Side-chain changes in an antibody Fv against a STAS/SEC14 domain-containing protein

The target is a STAS/SEC14 domain-containing protein from Alphaproteobacteria.

Target sequence: MLSQLEIDTQDRLCIWRIGGETSLDALRVGYAQRFEHPDWAPDLMSMSVLTRLGLGAFTPDMAVQFADFVRQCDLDHGRTASRAAIVCGDEMARALLYYWEKKATQVLGRQERSFSTEADARQWLLTGKDSRVA

Starting Fv: VH: QVQLVQSGAEVKKPGASVKVSCKAFGYTKTSFFLHWVRQAPGQGLEWVGWILFALGATRYAQKFQGRVTMTRDTSISTAYMELSRLRSDDTAVYYCARGSPQSDPRAFAYWGQGTMVTVSS VL: DIQMTQSPSSVSASVGDRVTIACQASQSISSHLNWYQQRPGKAPQLLIYKASNLQSGVPSRFSGSGSGTDFTLTINSLQPEDFATYYCQQIKDYPRTFGGGTKLEIK

This is the structural model for those sequences.
Amino acid sequence: MLSQLEIDTQDRLCIWRIGGETSLDALRVGYAQRFEHPDWAPDLMSMSVLTRLGLGAFTPDMAVQFADFVRQCDLDHGRTASRAAIVCGDEMARALLYYWEKKATQVLGRQERSFSTEADARQWLLTGKDSRVA
Amino acid sequence: QVQLVQSGAEVKKPGASVKVSCKAFGYTKTSFFLHWVRQAPGQGLEWVGWILFALGATRYAQKFQGRVTMTRDTSISTAYMELSRLRSDDTAVYYCARGSPQSDPRAFAYWGQGTMVTVSS
Amino acid sequence: DIQMTQSPSSVSASVGDRVTIACQASQSISSHLNWYQQRPGKAPQLLIYKASNLQSGVPSRFSGSGSGTDFTLTINSLQPEDFATYYCQQIKDYPRTFGGGTKLEIK
Repeated sequence: MLSQLEIDTQDRLCIWRIGGETSLDALRVGYAQRFEHPDWAPDLMSMSVLTRLGLGAFTPDMAVQFADFVRQCDLDHGRTASRAAIVCGDEMARALLYYWEKKATQVLGRQERSFSTEADARQWLLTGKDSRVA
Repeated sequence: QVQLVQSGAEVKKPGASVKVSCKAFGYTKTSFFLHWVRQAPGQGLEWVGWILFALGATRYAQKFQGRVTMTRDTSISTAYMELSRLRSDDTAVYYCARGSPQSDPRAFAYWGQGTMVTVSS
Repeated sequence: DIQMTQSPSSVSASVGDRVTIACQASQSISSHLNWYQQRPGKAPQLLIYKASNLQSGVPSRFSGSGSGTDFTLTINSLQPEDFATYYCQQIKDYPRTFGGGTKLEIK
């Protein structure tokens, strides 16, 4: 799995770029590395950009386990951010991720939403205005 | 509060290996990074690496790459640092350390008491 | 590797004095710098994180300042328990590196 973390200190965004074959443990390790990044702060909004990510072996149960891991990390590190975005250009994967955003919102106690472009996600993360909803 | 308790002093010969333990109390299910830092007698502090305790992922300073292995046993809340092919300049006090969510997870708010490792022929 | 240079290597002072300890990074580390106190035979203790934030339980006579490459730890009105060795640490990049230490001795 390709995993790359960047913190935009101007817009105060934590941007995680993920590609290739994935596993639950690889996602957990990739997520947790933000807490060692020198610019990480508990109030950063998050964007996860999925690029050619292989979700074929990923089950609903693994999804719940990942969301539970994220929740535990957020509690352990005092995360206060109210919004997180997932960016995925694949329409079929986005349909699956729409189901996920409802579940993740319940588990994490914050707004989790998916977008097809980084620009739309960034606008929502910065302003709270969601251009993907009519 | 977190408390870190380390294993006792070790005396080793050059070429041997040593394994130091660090047991955490007061925190059980955490995704925090546990760091190892050493201090040669009369010298300053040197970072060795970290282990992500919950998952076992590691990062080592290049100087130690190939000689150090960090592991953990989550069932007893214990981390380990093993250093192989010991030489006399590995003589040092070895500390485990970690951050606190109340300040900064990357600033070492909690330290073990240290483990003296002496390498002598 | 980012090298951290502390000065002075030692300083003698009296109870009640004001002391400053300098730390210089070989390249910019923004404010990603911590300060530690180490008493003889003890593990280090965190004093300051992110250059200027006082760790919980640390007396207000300790303060930190600076950004970029130049940082200062200041101790106002020295107390007997402040005679120790002080280390800075950068966390901007790997490996995490420490300064060489400043030993504060009673005059």

All structures and outcomes here are computed predictions, and none has been checked by experiment.

The first variant changes H to M at position L:32, in CDR-L1. (H: and L: mark the binder's heavy and light chains, each numbered sequentially; target residues have no prefix.) The histidine rests against P38 and D39, hydrogen bonding to D39 and the P38 backbone. Applied to this binder, the change yields a far looser predicted binder. The complex can no longer be modelled reliably, perhaps because methionine cannot replace those bonds. The starting design remains the baseline, which only an improvement replaces.

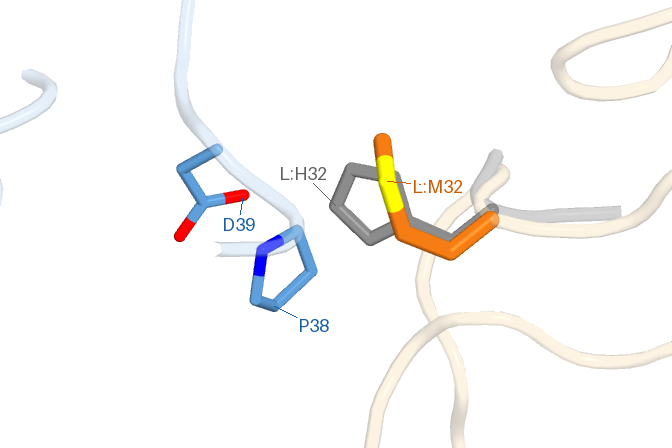
H to M at L:32, with the old side chain gray, the new one orange, and target residues P38 and D39 blue. The close-ups each come from a single predicted structure, whose polar contacts are dashed; the text counts only contacts that most of the models share.

In CDR-H2, H:L55 lies against R28, V29 and F69. If L to D at position H:55 is tested, it should come out far behind the baseline. No dependable binding arrangement emerges. Burying a carboxylate beside valine and phenylalanine is probably costly, even with R28 nearby.

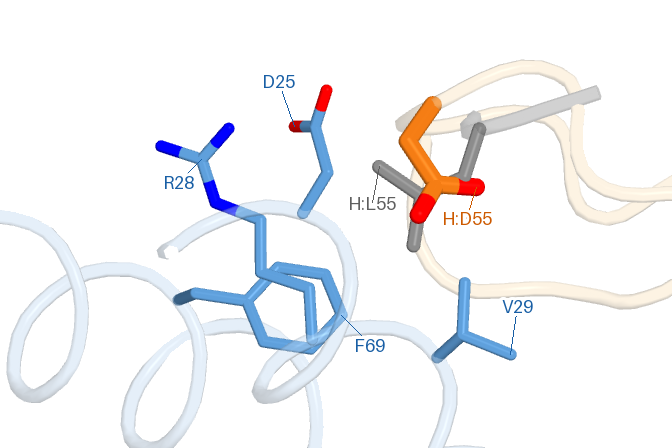
L to D at H:55, with target residues D25, R28, V29 and F69.

The next variant pairs L to T at position H:55, on the same patch, with I to V at position L:91, a CDR-L3 residue that grazes P38. The pair appears highly detrimental to predicted binding. The Fv's placement becomes uncertain. Threonine may be too short and polar for the patch, but the two effects cannot be separated.

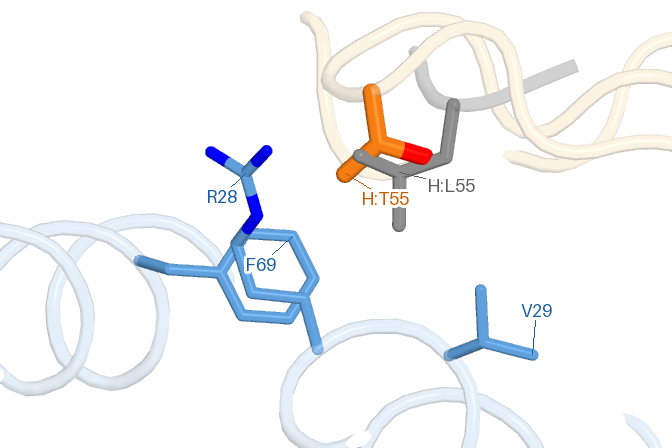
L to T at H:55, with target residues R28, V29 and F69.

In CDR-H1, H:T30 only brushes D76. Taken on its own, T to Y at position H:30 appears to disfavor modelled binding. The tyrosine reaches Q72 and its backbone bonds to D76, while H:K29 gains contact with D76 and H:P105 with H77. These added contacts do not explain the decline.

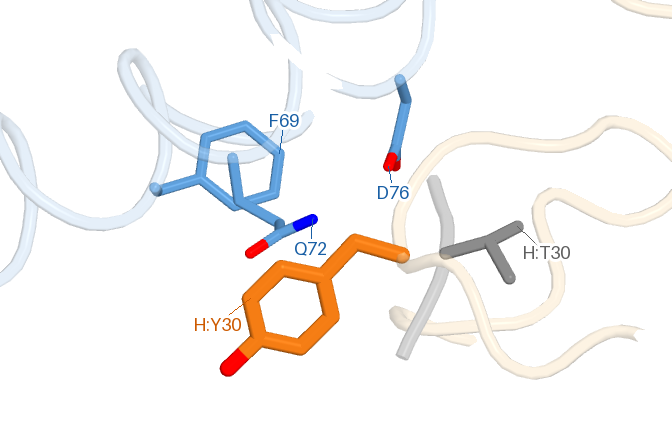
T to Y at H:30, with target residues F69, Q72 and D76.

In CDR-H3, H:R106 lies along E36, H37 and P38 and hydrogen bonds to the backbone of H37, P38 and W40. For R to F at position H:106, the computed result is much weaker binding. The model settles on no convincing complex. A rigid ring cannot make arginine's bonds and may fit poorly against this target loop.

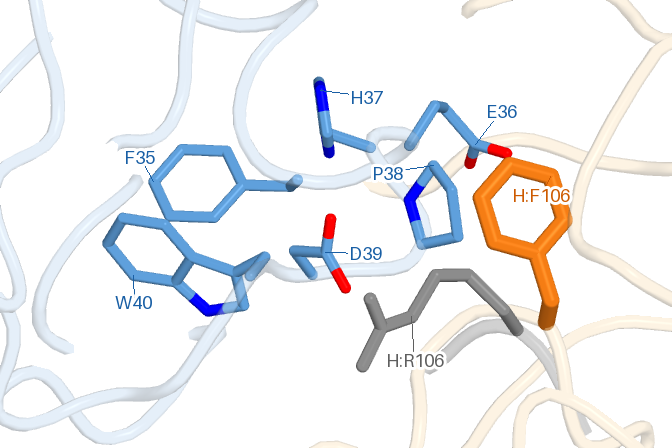
R to F at H:106, with target residues F35 through W40.

R to L at position H:106 replaces the same loop-binding arginine and, compared with the baseline, is predicted to enhance affinity. Leucine touches E36 and P38 without the backbone bonds, and L:H32 loses its bond to P38. Meanwhile, H:S31 gains a hydrogen bond to D76, and H:W50 to E36. A compact aliphatic group may let its neighbors settle in a way that arginine and phenylalanine do not. This variant becomes the baseline.

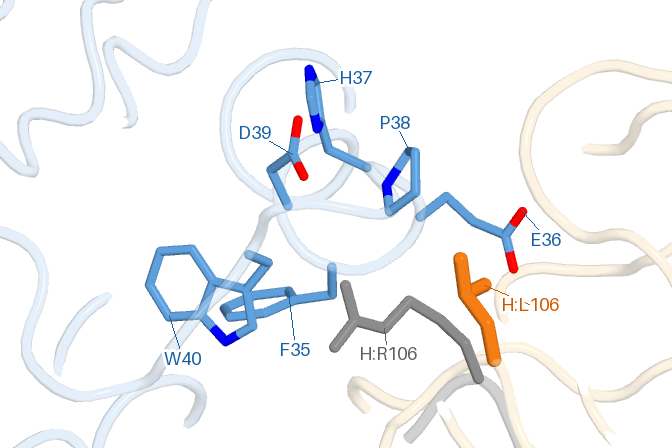
R to L at H:106, with target residues F35 through W40.

L to F at position H:55, where leucine meets R28, V29 and F69, yields a much looser binder in the model. Phenylalanine keeps those partners. Elsewhere, H:T30 gains Q72 and H:L52 gains V29, while H:S31 loses C73. The larger ring may displace the surrounding loops, which suggests that this site selects for shape as well as hydrophobicity.

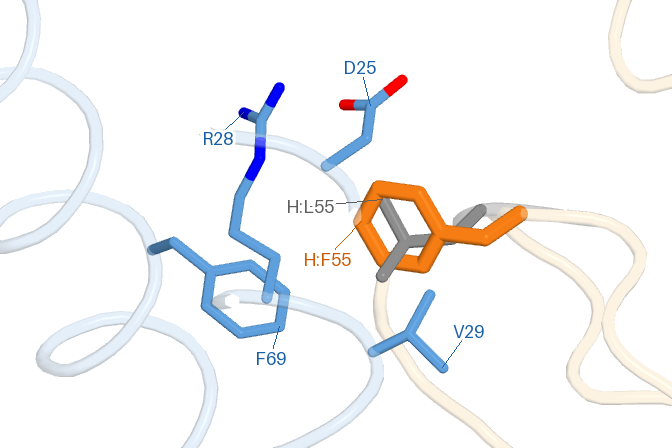
L to F at H:55, with target residues D25, R28, V29 and F69.

L:H32 now touches P38 and D39 and hydrogen bonds to D39. If H to Y at position L:32 is tested, it should finish behind the baseline. Tyrosine makes the same contacts, and the H:S31 backbone adds a bond to H77. The contacts offer no clear cause, though tyrosine's extra bulk may be awkward here.

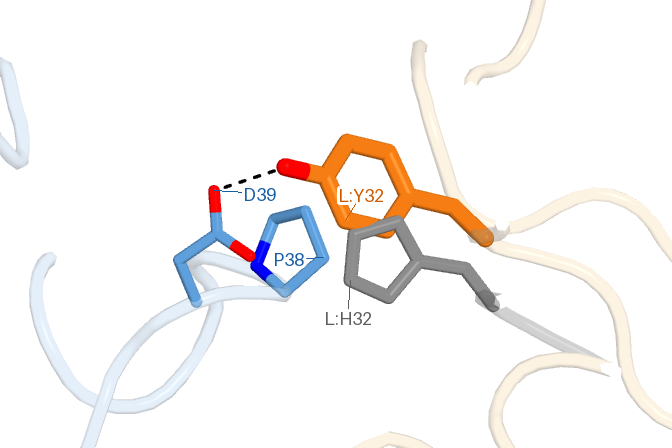
H to Y at L:32, with target residues P38 and D39.

Another variant combines L to R at position H:106 with Y to F at position L:94. The leucine contacts E36 and P38, and the CDR-L3 tyrosine hydrogen bonds to E36. Together, the changes appear very damaging to predicted binding. No trustworthy structure results. Restoring arginine undoes an earlier gain and phenylalanine lacks the bonding hydroxyl, so both may contribute.

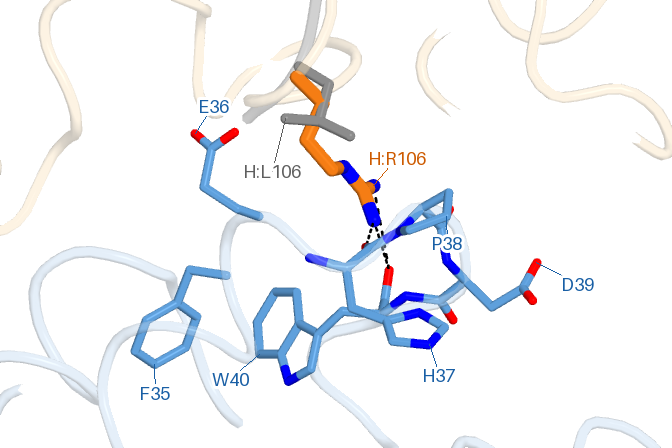
L to R at H:106, with target residues F35 through W40.

In CDR-H1, K to V at position H:29 accompanies S to T at position H:31. The lysine leans on D76, while the serine touches C73 and hydrogen bonds to D76 and H77. Taken together, the changes appear to favor computed binding. Valine has no lasting target contact, whereas threonine keeps serine's interactions and also reaches F69 and Q72. L:K50 gains a bond to the W40 backbone. Threonine's methyl group plausibly fills space against the target helix, although neither change is tested alone. Both enter the baseline.

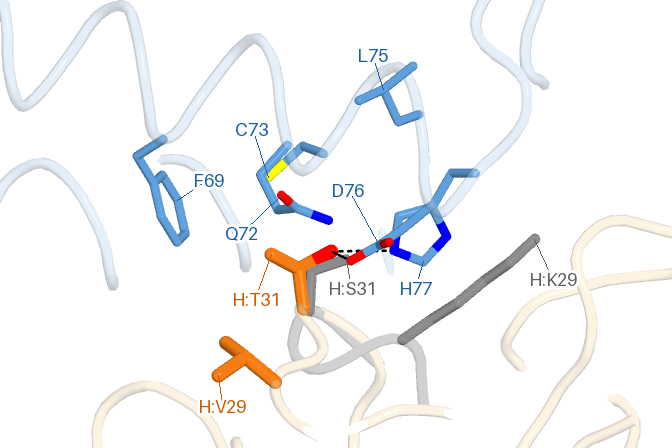
S to T at H:31 and K to V at H:29, with target residues F69, Q72, C73, D76 and H77.

In CDR-L3, L:K92 makes only glancing contact with P38. The computation for K to T at position L:92 gives tighter binding. Threonine is just as peripheral, but neighboring L:I91 now rests against P38, and L:H32 loses its packing with D39 while keeping the hydrogen bond. The benefit may be indirect, through a small adjustment of the loop. The change is carried forward.

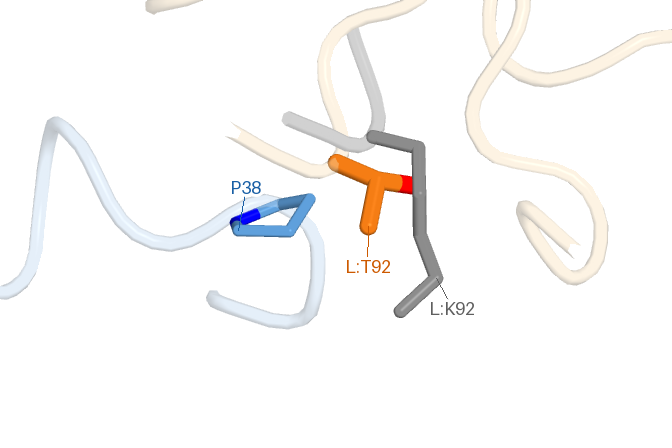
K to T at L:92, with target residue P38.

In CDR-H3, P to D at position H:101 comes with L to F at position H:106. The proline skims D76, and the leucine contacts E36 and P38. Compared with the baseline, the pair is predicted to reduce affinity sharply. The binding geometry is left unresolved. Phenylalanine has already fared badly here, and aspartate might repel D76, but their shares are unknown.

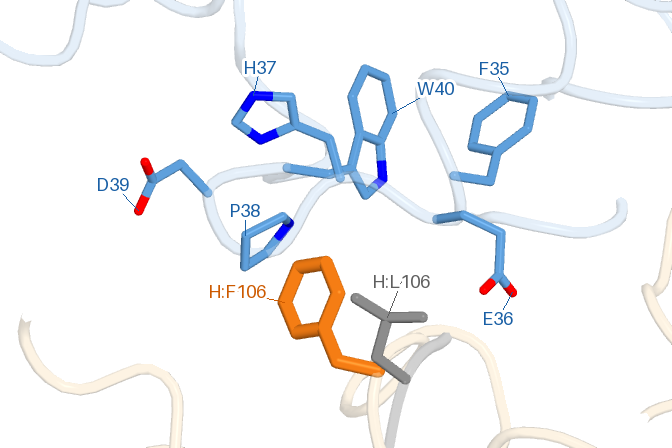
L to F at H:106, with target residues F35 through W40.

H to R at position L:32 replaces a histidine that touches P38 and hydrogen bonds to D39. Applied to this baseline, it is expected to yield a looser binder. Arginine keeps the P38 contact and forms a salt bridge with D39, which may not repay the cost of ordering a long side chain. Alongside methionine and tyrosine, it suggests a preference for histidine's small polar ring.

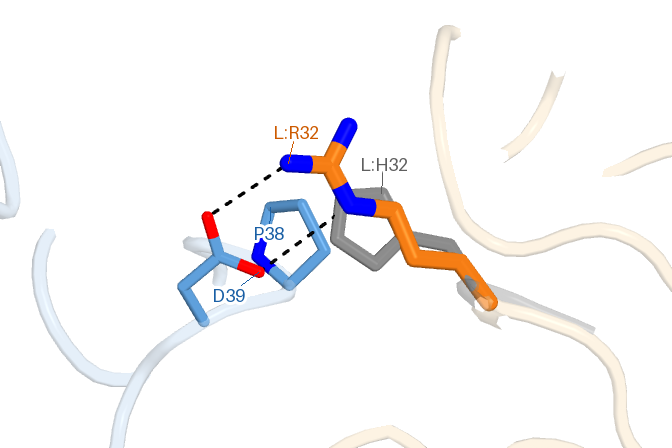
H to R at L:32, with target residues P38 and D39.

If L to R at position H:106 is tested alone, replacing the leucine against E36 and P38, it should fall far behind the baseline. Arginine recovers its bonds to the backbone of H37, P38 and W40 and also touches F35. However, H:W50 loses its packing and hydrogen bond with E36, and H:P105 loses H77. Arginine's own contacts seem to come at its neighbors' expense.

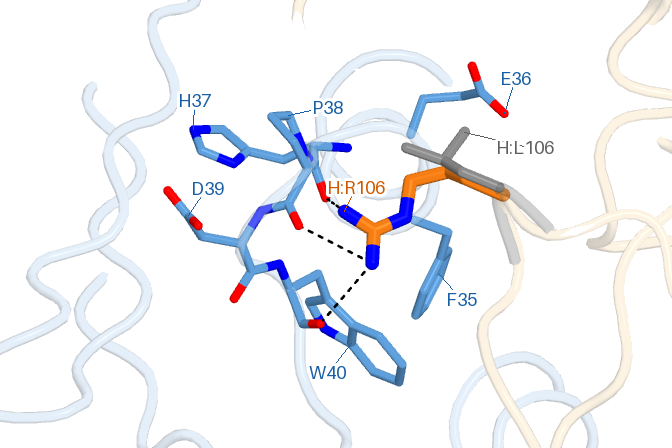
L to R at H:106, with target residues F35 through W40.

The adjacent H:P105 sits against F35, W40 and H77. P to L at position H:105 appears inconsequential for predicted binding. Leucine keeps the same partners, the H:T31 backbone gains a bond to H77, and L:K50 loses its bond to W40. Either nonpolar side chain seems to suit this aromatic patch. The baseline keeps proline.

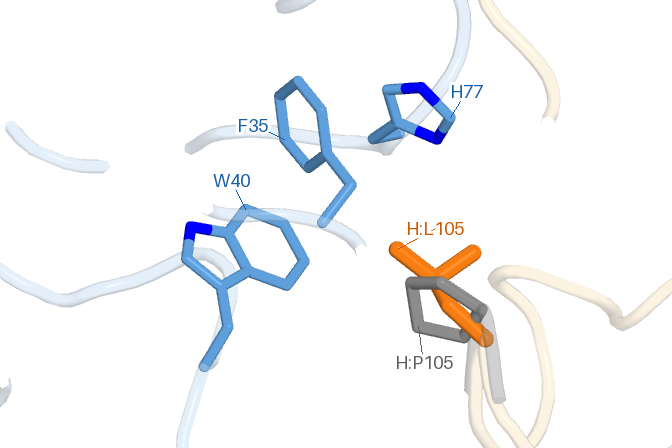
P to L at H:105, with target residues F35, W40 and H77.

In CDR-H1, H:F33 covers A32, F35 and E36. On its own, F to L at position H:33 appears roughly binding-neutral in the model. Leucine touches only E36, which loses its hydrogen bonds with H:H35 and H:W50 and its salt bridge with L:R96. A new salt bridge from H:R59 to E36 and a bond from the H:T31 backbone to H77 may compensate. Phenylalanine stays.

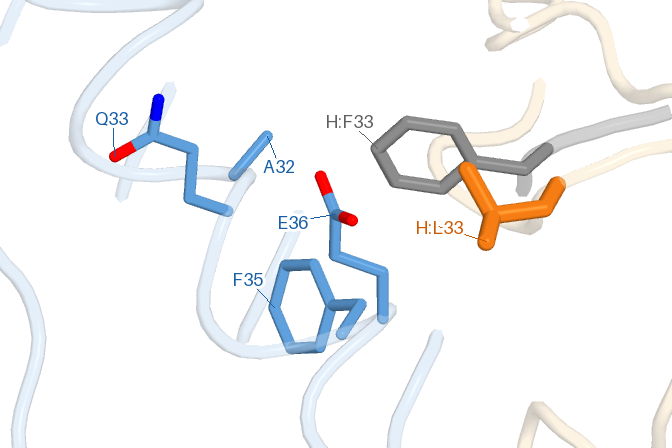
F to L at H:33, with target residues A32, Q33, F35 and E36.

T to S at position H:31 is paired with A to F at position H:57, in CDR-H2. The threonine contacts F69, Q72 and C73 and bonds to D76 and H77, while the alanine touches V29. Computed binding for the pair is much weaker. Serine gives up F69, Q72 and the H77 bond, phenylalanine still meets V29, and H:L55 loses F69. The missing methyl group, crowding by the ring, or both could be responsible.

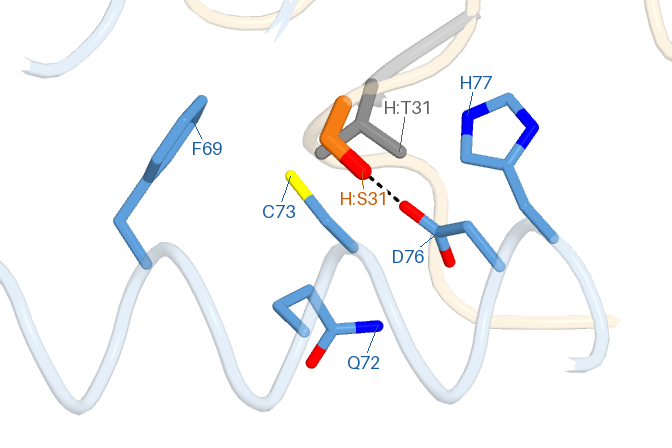
T to S at H:31, with target residues F69, Q72, C73, D76 and H77.

The best design overall carries K to V at H:29, S to T at H:31, R to L at H:106 and K to T at L:92. It is predicted to bind far better than the starting Fv, and its interface is modelled with confidence.

Final Fv: VH: QVQLVQSGAEVKKPGASVKVSCKAFGYTVTTFFLHWVRQAPGQGLEWVGWILFALGATRYAQKFQGRVTMTRDTSISTAYMELSRLRSDDTAVYYCARGSPQSDPLAFAYWGQGTMVTVSS VL: DIQMTQSPSSVSASVGDRVTIACQASQSISSHLNWYQQRPGKAPQLLIYKASNLQSGVPSRFSGSGSGTDFTLTINSLQPEDFATYYCQQITDYPRTFGGGTKLEIK

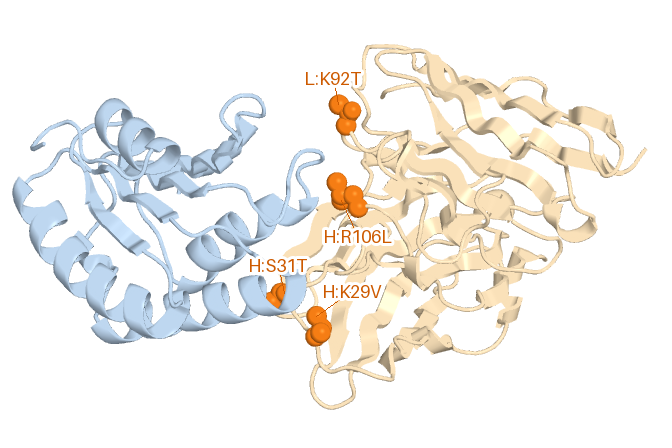
The final complex, with the target pale blue, the binder pale orange, and side chains that differ from the start as orange spheres.

Against this target, the predictions favor nonpolar side chains of carefully matched size. They prefer leucine at H:55, against R28, V29 and F69, and at H:106, against E36 and P38. Threonine at H:31, introduced with valine at H:29, combines helix packing with bonds to D76 and H77. Along P38 and D39, they favor histidine at L:32, with threonine over lysine at nearby L:92. In the best design, E36 is surrounded by the polar groups of H:H35, H:W50, L:Y94 and L:R96, though some exchange of partners seems tolerable. H:33 and H:105 both accept leucine.

The predictions argue against aspartate or phenylalanine at H:55, arginine or phenylalanine at H:106, and methionine, tyrosine or arginine at L:32. An added hydrogen bond or salt bridge is no assurance of better predicted binding, so each change is best judged together with what happens to its neighbors.